# Tuning a helical minibinder against a bacterial UPF0235 protein

The surface in question, on the bacterial UPF0235 protein AMS25_18215, centers on a proline-containing loop and the helix that follows it. Glycine, alanine and valine make much of this patch low and nonpolar, with backbone within easy reach, while a glutamate, an asparagine and several basic residues offer polar partners. A 66-residue binder of three helices covers it.

Target sequence: MPERESHKTGRVRVVSSPGAVRFAVRVQPRAARTELVGVHGDALKIRVTAPPVEGAANAELVAFLAKQLGVPKSAVHVRRGARGRDKLVEVEGISEDQVHALYG

Starting binder: DPYLEYVRNYFKNAPDIEDLDYAISMYNELKAYLETAPEEEKKKYQKTLEVHEELLIAFIEKLAAQ

This is the structural model for those sequences.
């Protein structure tokens, strides 16, 4: 069943601070491939291939976002206890516009 | 290995006592998963499990020395 890029049309809520941005990510585990799906509410929705193991999902998410945003993995952080499918991600060294460019 | 790298970075980023329960939970979750996982996944994550345990012990020892 193909996944179309246009079925998510919302806007991710991004909060800026000096040197970093924060935004929510909704993670869908056990997918066939790692992919940005779109927006879920005001969060970025990302499918990961990881099993339902929090550390594996977080690791894949960090790697994926680092590559998409052109930053080292050490600049990508999963905050607020890093549990469940609703993640708060902080990325150093990028702008809010770079987050919006991921899905726009 | 992205998961092994994630674990190493987690402990490098200076977790504190409030992070101990989360670190233990993350380790226990992986360990429990691997008990029934396919052999391929056991092999894939075995090094990460071992390193996570070593880093968790070192973290506990660091907190106890404060």
């Amino acid at each position: 069943m193909p996944e179309r890029e246009s079925h998510k049309t919302g806007r991710v809520r991004v909060v800026s601070s000096p040197g970093a941005v924060r935004f929510a990510v909704r993670v869908q585990p056990r997918a066939a491939r790692t992919e940005l799906v779109g927006v879920h509410g005001d969060a970025l929705k990302i499918r990961v291939t990881a099993p339902p193991v929090e550390g594996a999902a977080n690791a894949e998410l960090v790697a994926f976002l680092a590559k998409q945003l052109g930053v080292p993995k050490s600049a990508v952080h999963v905050r607020r206890g890093a549990r469940g499918r609703d993640k708060l991600v902080e990325v150093e060294g990028i702008s809010e516009d770079q987050v919006h460019a991921l899905y726009g | 290995d992205p998961y092994l790298e994630y674990v190493r970075n987690y402990f490098k980023n200076a977790p504190d006592i409030e992070d101990l329960d989360y670190a233990i939970s993350m380790y226990n979750e992986l360990k429990a998963y691997l008990e029934t996982a396919p052999e391929e996944e056991k092999k894939k994550y075995q090094k990460t499990l071992e390193v996570h345990e070593e880093l968790l012990i070192a973290f506990i020892e660091k907190l106890a020395a404060q």

The binder's first helix lays Tyr3 and Tyr6 against the target helix and pairs Glu5 with target Lys73. From its second helix, Tyr22 hydrogen-bonds to target Glu54 and Asn58, while Glu29, Leu30 and Tyr33 gather around target Val53. Its third helix sets Tyr45 on target Pro51.

None of these binders has been made or assayed, so structures and outcomes alike are predictions. Each candidate is built from, and compared with, the best design so far, called the working design.

## 1. Asn9Arg + Glu61Lys

Neither Asn9, in the binder's first helix, nor Glu61, in its third, keeps a steady hold on the target. The candidate outperforms the starting binder in silico and becomes the working design.

Arg9 now lies against target Lys73 and Ser74, despite sharing the lysine's charge, and Lys61 stays out of contact. The added packing may help, as may the more positive net charge, but the two mutations cannot be separated.

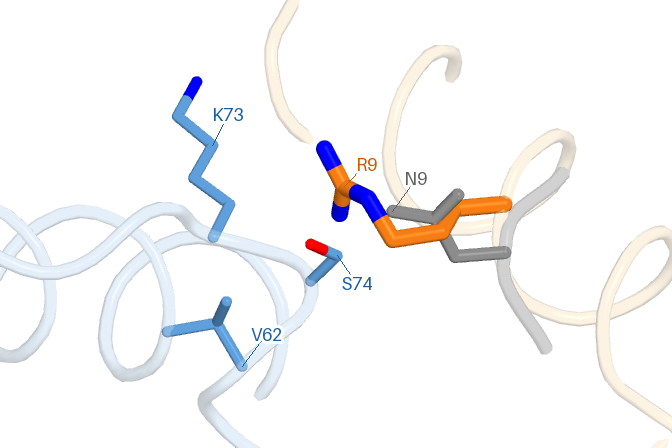
Asn9Arg beside target Val62, Lys73 and Ser74, with the old side chain gray, the new one orange and target residues blue. Throughout, dashed lines are the polar contacts of just the one model drawn; some don't hold up in repeat predictions, and the text doesn't count them.

## 2. Tyr6Arg + Arg9His + Glu18Tyr

Binder Tyr6 covers target Asn58, Ala59 and Val62, Arg9 meets target Lys73 and Ser74, and Glu18, in the second helix, grazes target Arg80. The calculation strongly disfavors this combination, and it is dropped.

The binder has no reliable placement, so new contacts cannot be read. Trading an aromatic ring for a charge over a largely nonpolar patch is a plausible cause, though any of the three mutations could contribute.

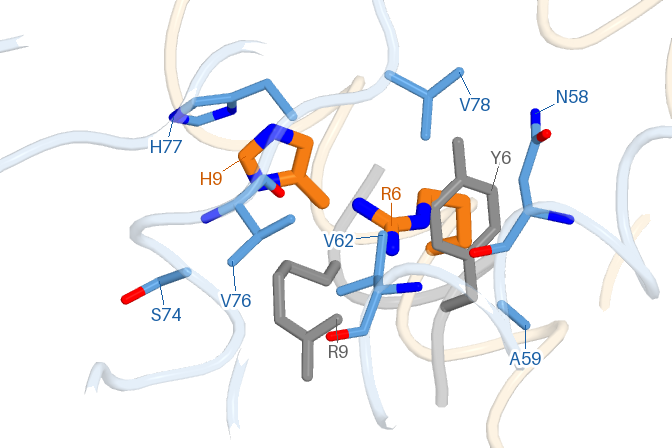
Tyr6Arg and Arg9His laid onto the working design's pose, near target residues including Asn58, Ala59, Val62 and Ser74.

## 3. Tyr45Asn

Tyr45 reaches from the binder's third helix to rest on target Pro51. Asparagine here is predicted to be very damaging, and the tyrosine stays.

The model no longer settles on a binding mode. Aromatic faces pack well against proline rings, and a short polar amide probably cannot supply that surface. Even a residue with so small a footprint can matter greatly.

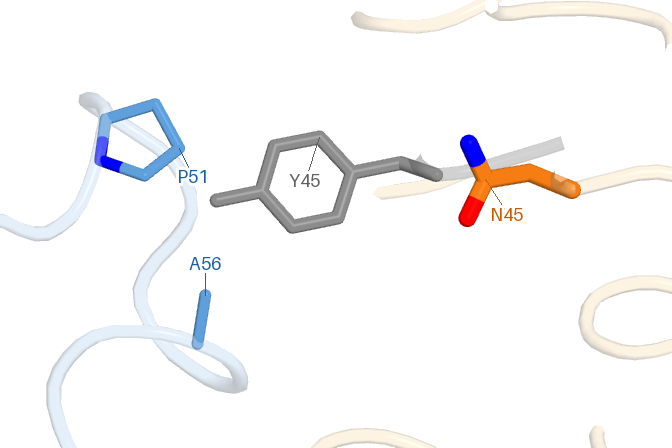
Tyr45Asn with target Pro51 and Ala56.

## 4. Tyr3Asn

Near the start of the binder's first helix, Tyr3 lies over target Gly55 and Ala56. This candidate underperforms the working design by a wide margin in silico and is set aside.

The single change is enough to leave the complex undefined. Glycine and alanine present very little side chain, so the binder likely has to provide the bulk, which a broad ring does far better than asparagine.

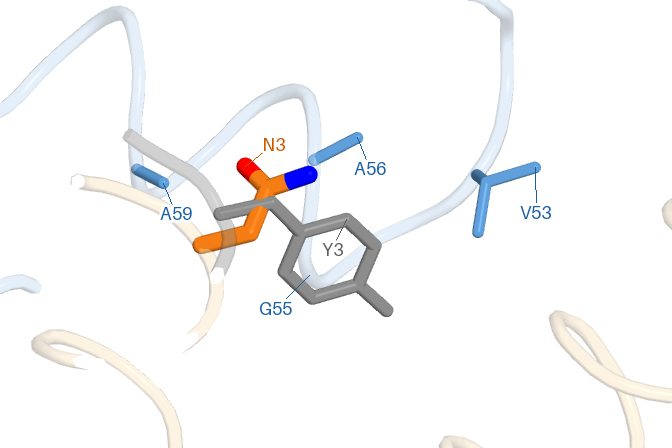
Tyr3Asn with target Val53, Gly55, Ala56 and Ala59.

## 5. Tyr3Trp + Arg9Asp + Tyr22Asn

Binder Tyr3 sits on target Gly55 and Ala56, and Arg9 on target Lys73 and Ser74. Binder Tyr22 hydrogen-bonds to target Glu54 and Asn58 and leans on target Arg80. Together the mutations are predicted to be very harmful, and none is kept.

No dependable pose emerges. Tryptophan preserves aromatic character and aspartate could in principle pair with the lysine, but neither rescues the candidate. Asparagine may simply be too short to reach the partners of Tyr22.

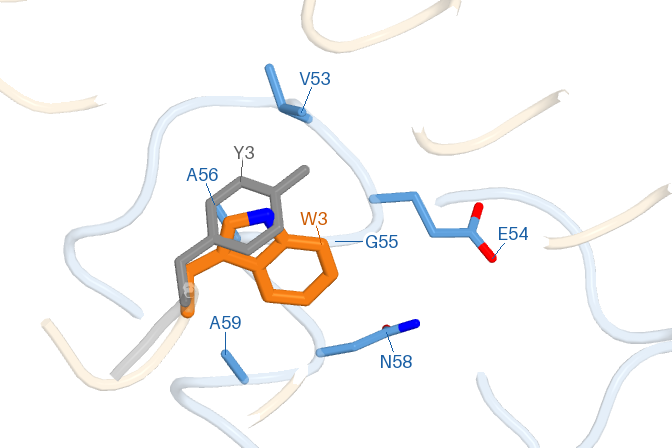
Tyr3Trp superposed on the working design's pose, with target Val53, Glu54, Gly55, Ala56, Asn58 and Ala59.

## 6. Tyr3Asn + Arg9Ser

Two first-helix side chains shrink: Tyr3, over target Gly55 and Ala56, and Arg9, beside target Lys73 and Ser74. The pair is heavily disfavored by the calculation, so the working design stands.

The binder's position is again uncertain. Tyr3Asn does this much alone, so the result says little about serine except that it fails to compensate.

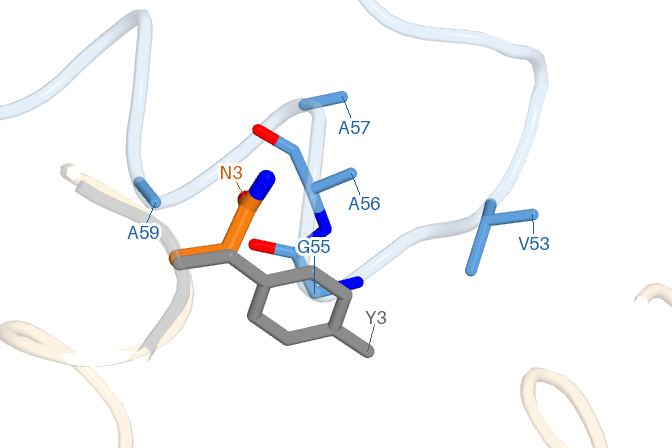
Tyr3Asn laid onto the working design's pose, with target Val53, Gly55, Ala56, Ala57 and Ala59.

## 7. Tyr3Ile + Arg9Asp

Here a branched aliphatic group replaces the ring on target Gly55 and Ala56, and an acid replaces the arginine next to target Lys73. In silico the candidate underperforms badly and is discarded.

There is no trustworthy interface to inspect. Nonpolar character alone may be insufficient at binder position 3, where isoleucine lacks tyrosine's reach and flat face, but the charge reversal at position 9 clouds that reading.

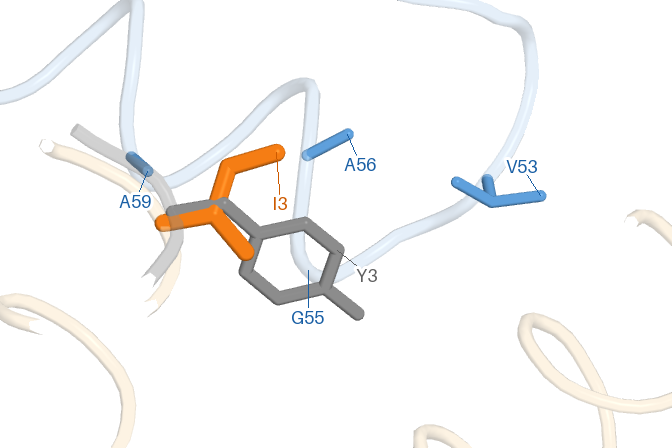
Tyr3Ile with target Val53, Gly55, Ala56 and Ala59.

## 8. Tyr3Asn + Tyr6Thr + Arg9Trp

These residues form a stripe along the binder's first helix, running from target Gly55 and Ala56, across Asn58, Ala59 and Val62, to Lys73 and Ser74. Rewriting the stripe is predicted to be severely damaging, and the working design is unchanged.

The binder cannot be placed with confidence. Both rings that covered the target helix are gone, and a new one farther along apparently does not substitute for them.

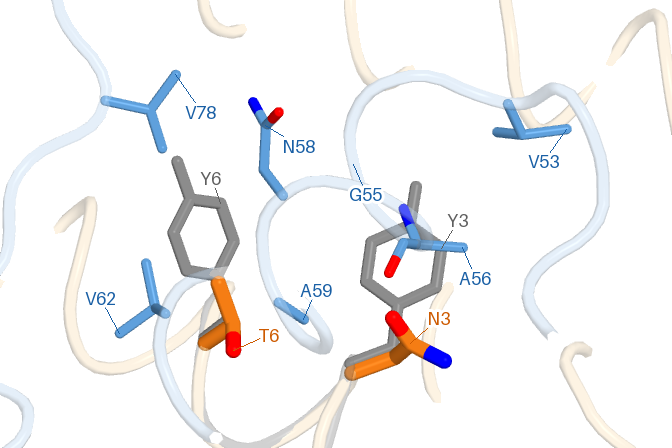
Tyr3Asn and Tyr6Thr overlaid on the working design's pose, with target residues including Gly55, Ala56, Asn58, Ala59 and Val62.

## 9. Pro2Ile + Glu5Asp + Met26Gln

Binder Pro2 only brushes target Ala59, Glu5 forms a salt bridge with target Lys73, and Met26, in the second helix, just reaches target Gly55. The calculation strongly favors this candidate, and all three mutations enter the working design.

Ile2 packs against target Ala59, Glu60 and Ala63, Asp5 keeps the salt bridge, and Gln26 lies against target Glu54. Binder Tyr3 also picks up target Ala59, while Arg9 lets go of target Ser74. Fuller nonpolar coverage of the target's alanines is an attractive explanation, although no single mutation can be credited.

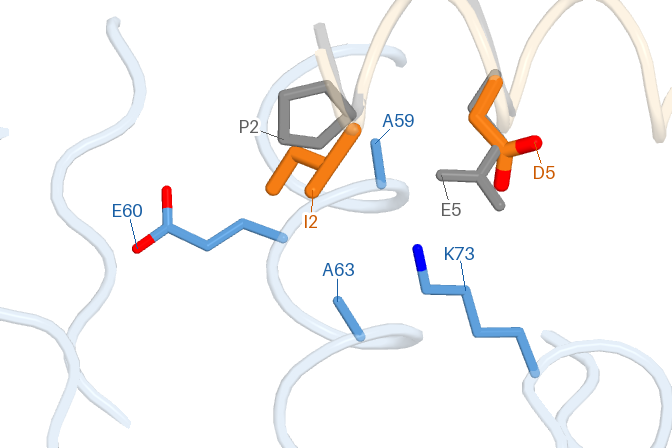
Pro2Ile and Glu5Asp with target Ala59, Glu60, Ala63 and Lys73.

## 10. Tyr22Phe

Binder Tyr22 donates a hydrogen bond to target Glu54, and phenylalanine removes just its hydroxyl. The mutation is predicted to be very harmful and is not adopted.

The remaining ring makes only glancing contact with target Glu54, Asn58, Ala82 and Arg83. The hydroxyl probably anchors the side chain in this polar corner, where a bare ring has little to offer a carboxylate.

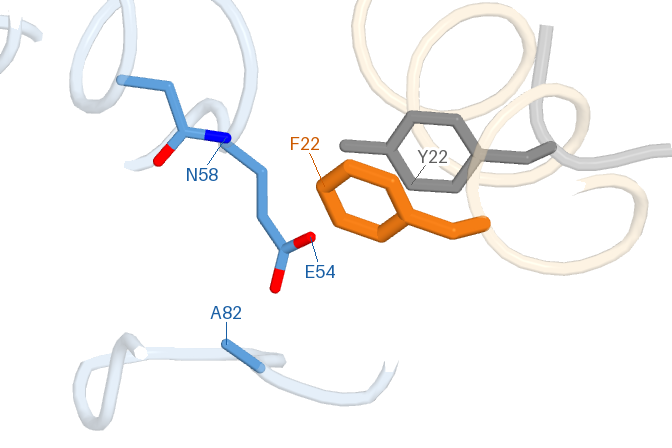
Tyr22Phe with target Glu54, Asn58 and Ala82.

## 11. Pro15Lys

Pro15 sits in the loop between the binder's first two helices, without any lasting target contact. Lysine is predicted to be advantageous and is carried forward.

It finds no steady partner either, so direct contacts do not explain the gain. A more flexible loop or a shift in overall charge might be responsible.

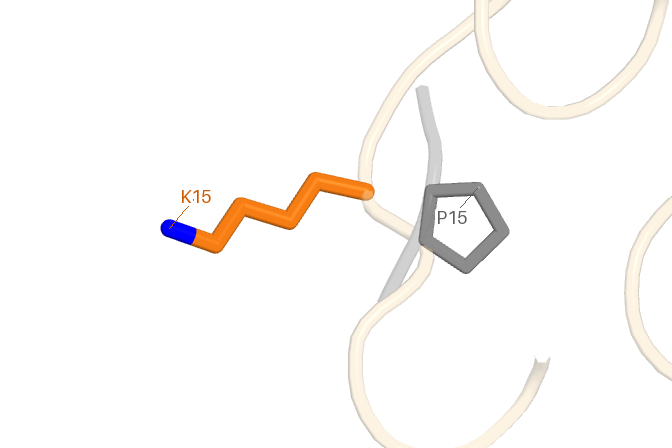
Pro15Lys, with no target residue near enough to draw.

## 12. Tyr3Phe + Tyr6Leu

Binder Tyr3 now covers target Gly55, Ala56 and Ala59, and Tyr6 covers target Asn58, Ala59 and Val62. With both replaced by nonpolar residues, the candidate greatly underperforms in silico, and the tyrosines are retained.

Neither new side chain holds on to the target. Binder Ile2 loses target Glu60, and the salt bridges from binder Asp5 and Asp19 to target Lys73 and Arg80, respectively, disappear. Such widespread loss suggests that one or both tyrosines help seat the whole binder.

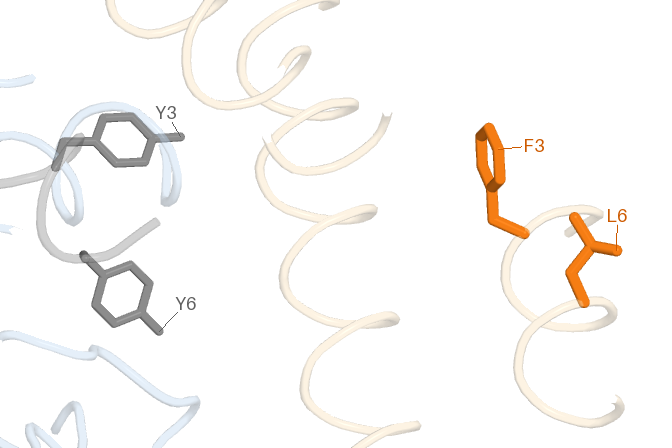
Tyr3Phe and Tyr6Leu, with the earlier binder laid onto the new pose and no target residue near enough to draw.

## 13. Gln26Met + Glu40Lys

In the current model, binder Gln26 packs against target Glu54 and hydrogen-bonds both to it and to the backbone of target Gly55. Glu40, in the binder's third helix, has no stable target partner. The pair is predicted to be tolerated, with essentially no change, so the working design stays.

Met26 keeps the packing without the hydrogen bonds, Lys40 remains unengaged, and binder Tyr22 gains a hydrogen bond to target Asn58. Either the glutamine's bonds are worth little or the other changes offset them. This hints that position 26 is not the main source of the gain in candidate 9.

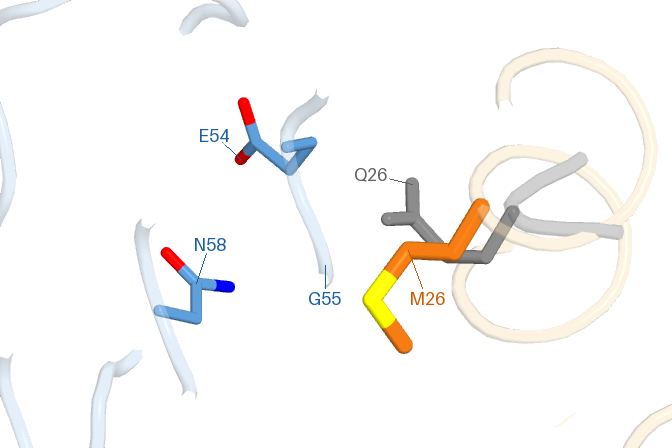
Gln26Met with target Glu54, Gly55 and Asn58.

## 14. Tyr3Met + Arg9Tyr + Tyr22Glu

Binder Tyr3 rests on target Gly55, Ala56 and Ala59, and Arg9 on target Lys73, while Tyr22 bonds to target Glu54 and touches target Arg80. This set is sharply disfavored by the calculation and goes no further.

Met3 keeps the same neighbors, Tyr9 packs against target Ser74 and bonds to its backbone, and Glu22 forms a salt bridge with target Arg83. However, Glu22 also brings negative charge close to target Glu54, and binder Gln26 loses its hydrogen bonds. Replacing a donor with a repelling acid plausibly outweighs the new contacts, though that mutation is not isolated here.

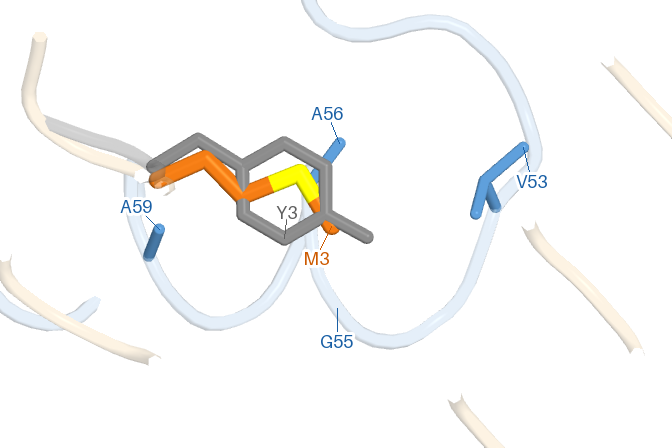
Tyr3Met with target Val53, Gly55, Ala56 and Ala59.

## 15. Tyr3Trp + Tyr33Phe

Binder Tyr3 lies on target Gly55, Ala56 and Ala59. Tyr33, in the second helix, covers target Pro51 and Val53 and hydrogen-bonds to target Arg30. The two aromatic swaps are predicted to be highly damaging and are left behind.

Trp3 exchanges target Ala59 for Val53, and Phe33 keeps its packing but loses the hydrogen bond. Binder Leu30 comes off target Val53, and Tyr22 off target Arg80. The larger indole may disturb the fit, the missing hydroxyl may matter, or both.

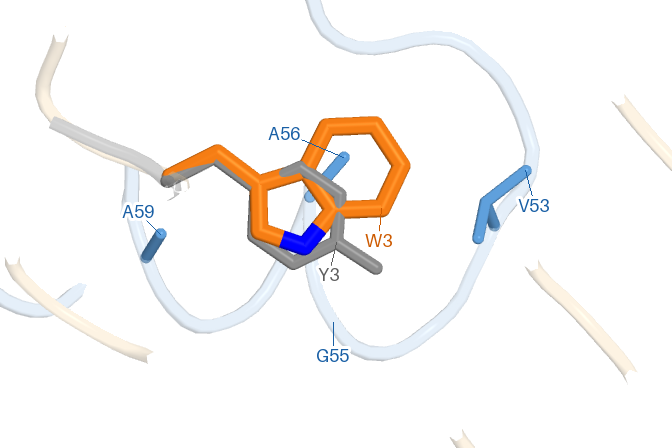
Tyr3Trp with target Val53, Gly55, Ala56 and Ala59.

## 16. Tyr22Phe

This mutation is now made with Lys15 present, in a binder whose Tyr22 hydrogen-bonds to target Glu54 and packs against target Arg80. It underperforms in silico, plainly though by less than before, and tyrosine is kept.

Phe22 touches target Glu54 but cannot hydrogen-bond to it and no longer packs against target Arg80. Binder Gln26 also loses its hold on that glutamate, suggesting that the hydroxyl helps organize neighboring polar contacts.

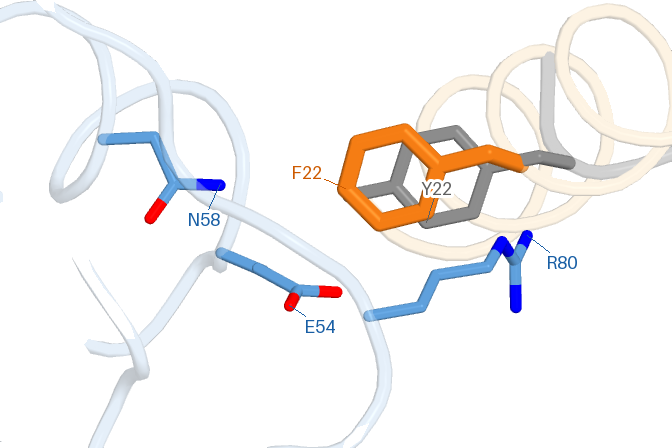
Tyr22Phe with target Glu54, Asn58 and Arg80.

## The resulting design and what the target wants

The best design is candidate 11, which carries Pro2Ile + Glu5Asp + Asn9Arg + Pro15Lys + Met26Gln + Glu61Lys. It far outperforms the starting binder in silico, and its interface is modelled with confidence.

Final binder: DIYLDYVRRYFKNAKDIEDLDYAISQYNELKAYLETAPEEEKKKYQKTLEVHEELLIAFIKKLAAQ

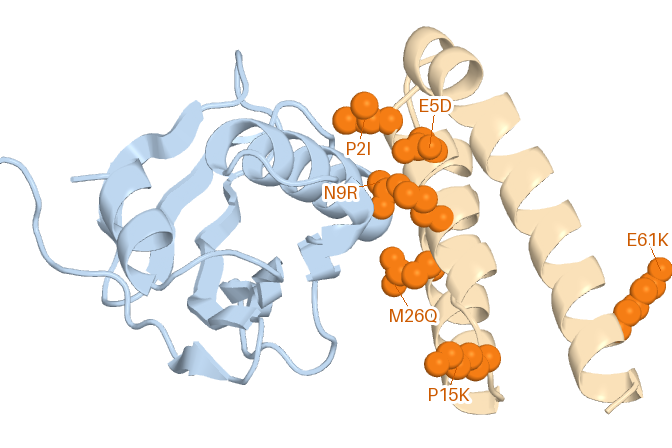
The whole final complex, with the target pale blue, the binder pale orange and side chains that differ from the start as orange spheres.

The predictions favor a binder that spreads tyrosines over this surface. Binder Tyr3 and Tyr6 cover the target helix from Gly55 to Val62, Tyr33 and Tyr45 meet target Pro51, and Tyr22 offers its hydroxyl to target Glu54. Single mutations support Tyr3, Tyr22 and Tyr45 directly, whereas the case for Tyr6 and Tyr33 rests on combined changes.

Around these rings, the favored design puts aliphatic side chains on nonpolar patches, with Ile2 on target Ala59 and Ala63 and Leu30 on target Val53. Its acids meet the basic rim: binder Asp5, Asp19 and Glu41 pair with target Lys73, Arg80 and Arg30, respectively. Binder position 26 appears to accept glutamine or methionine, and lysine is favored at position 15 without an evident contact.

The calculations argue against small polar replacements for the interface rings, and against removing the hydroxyl at binder position 22 or, probably, putting an acid there. Even candidates with conservative swaps to phenylalanine, leucine or tryptophan fare poorly, so the predictions favor keeping the tyrosines and seeking gains around them.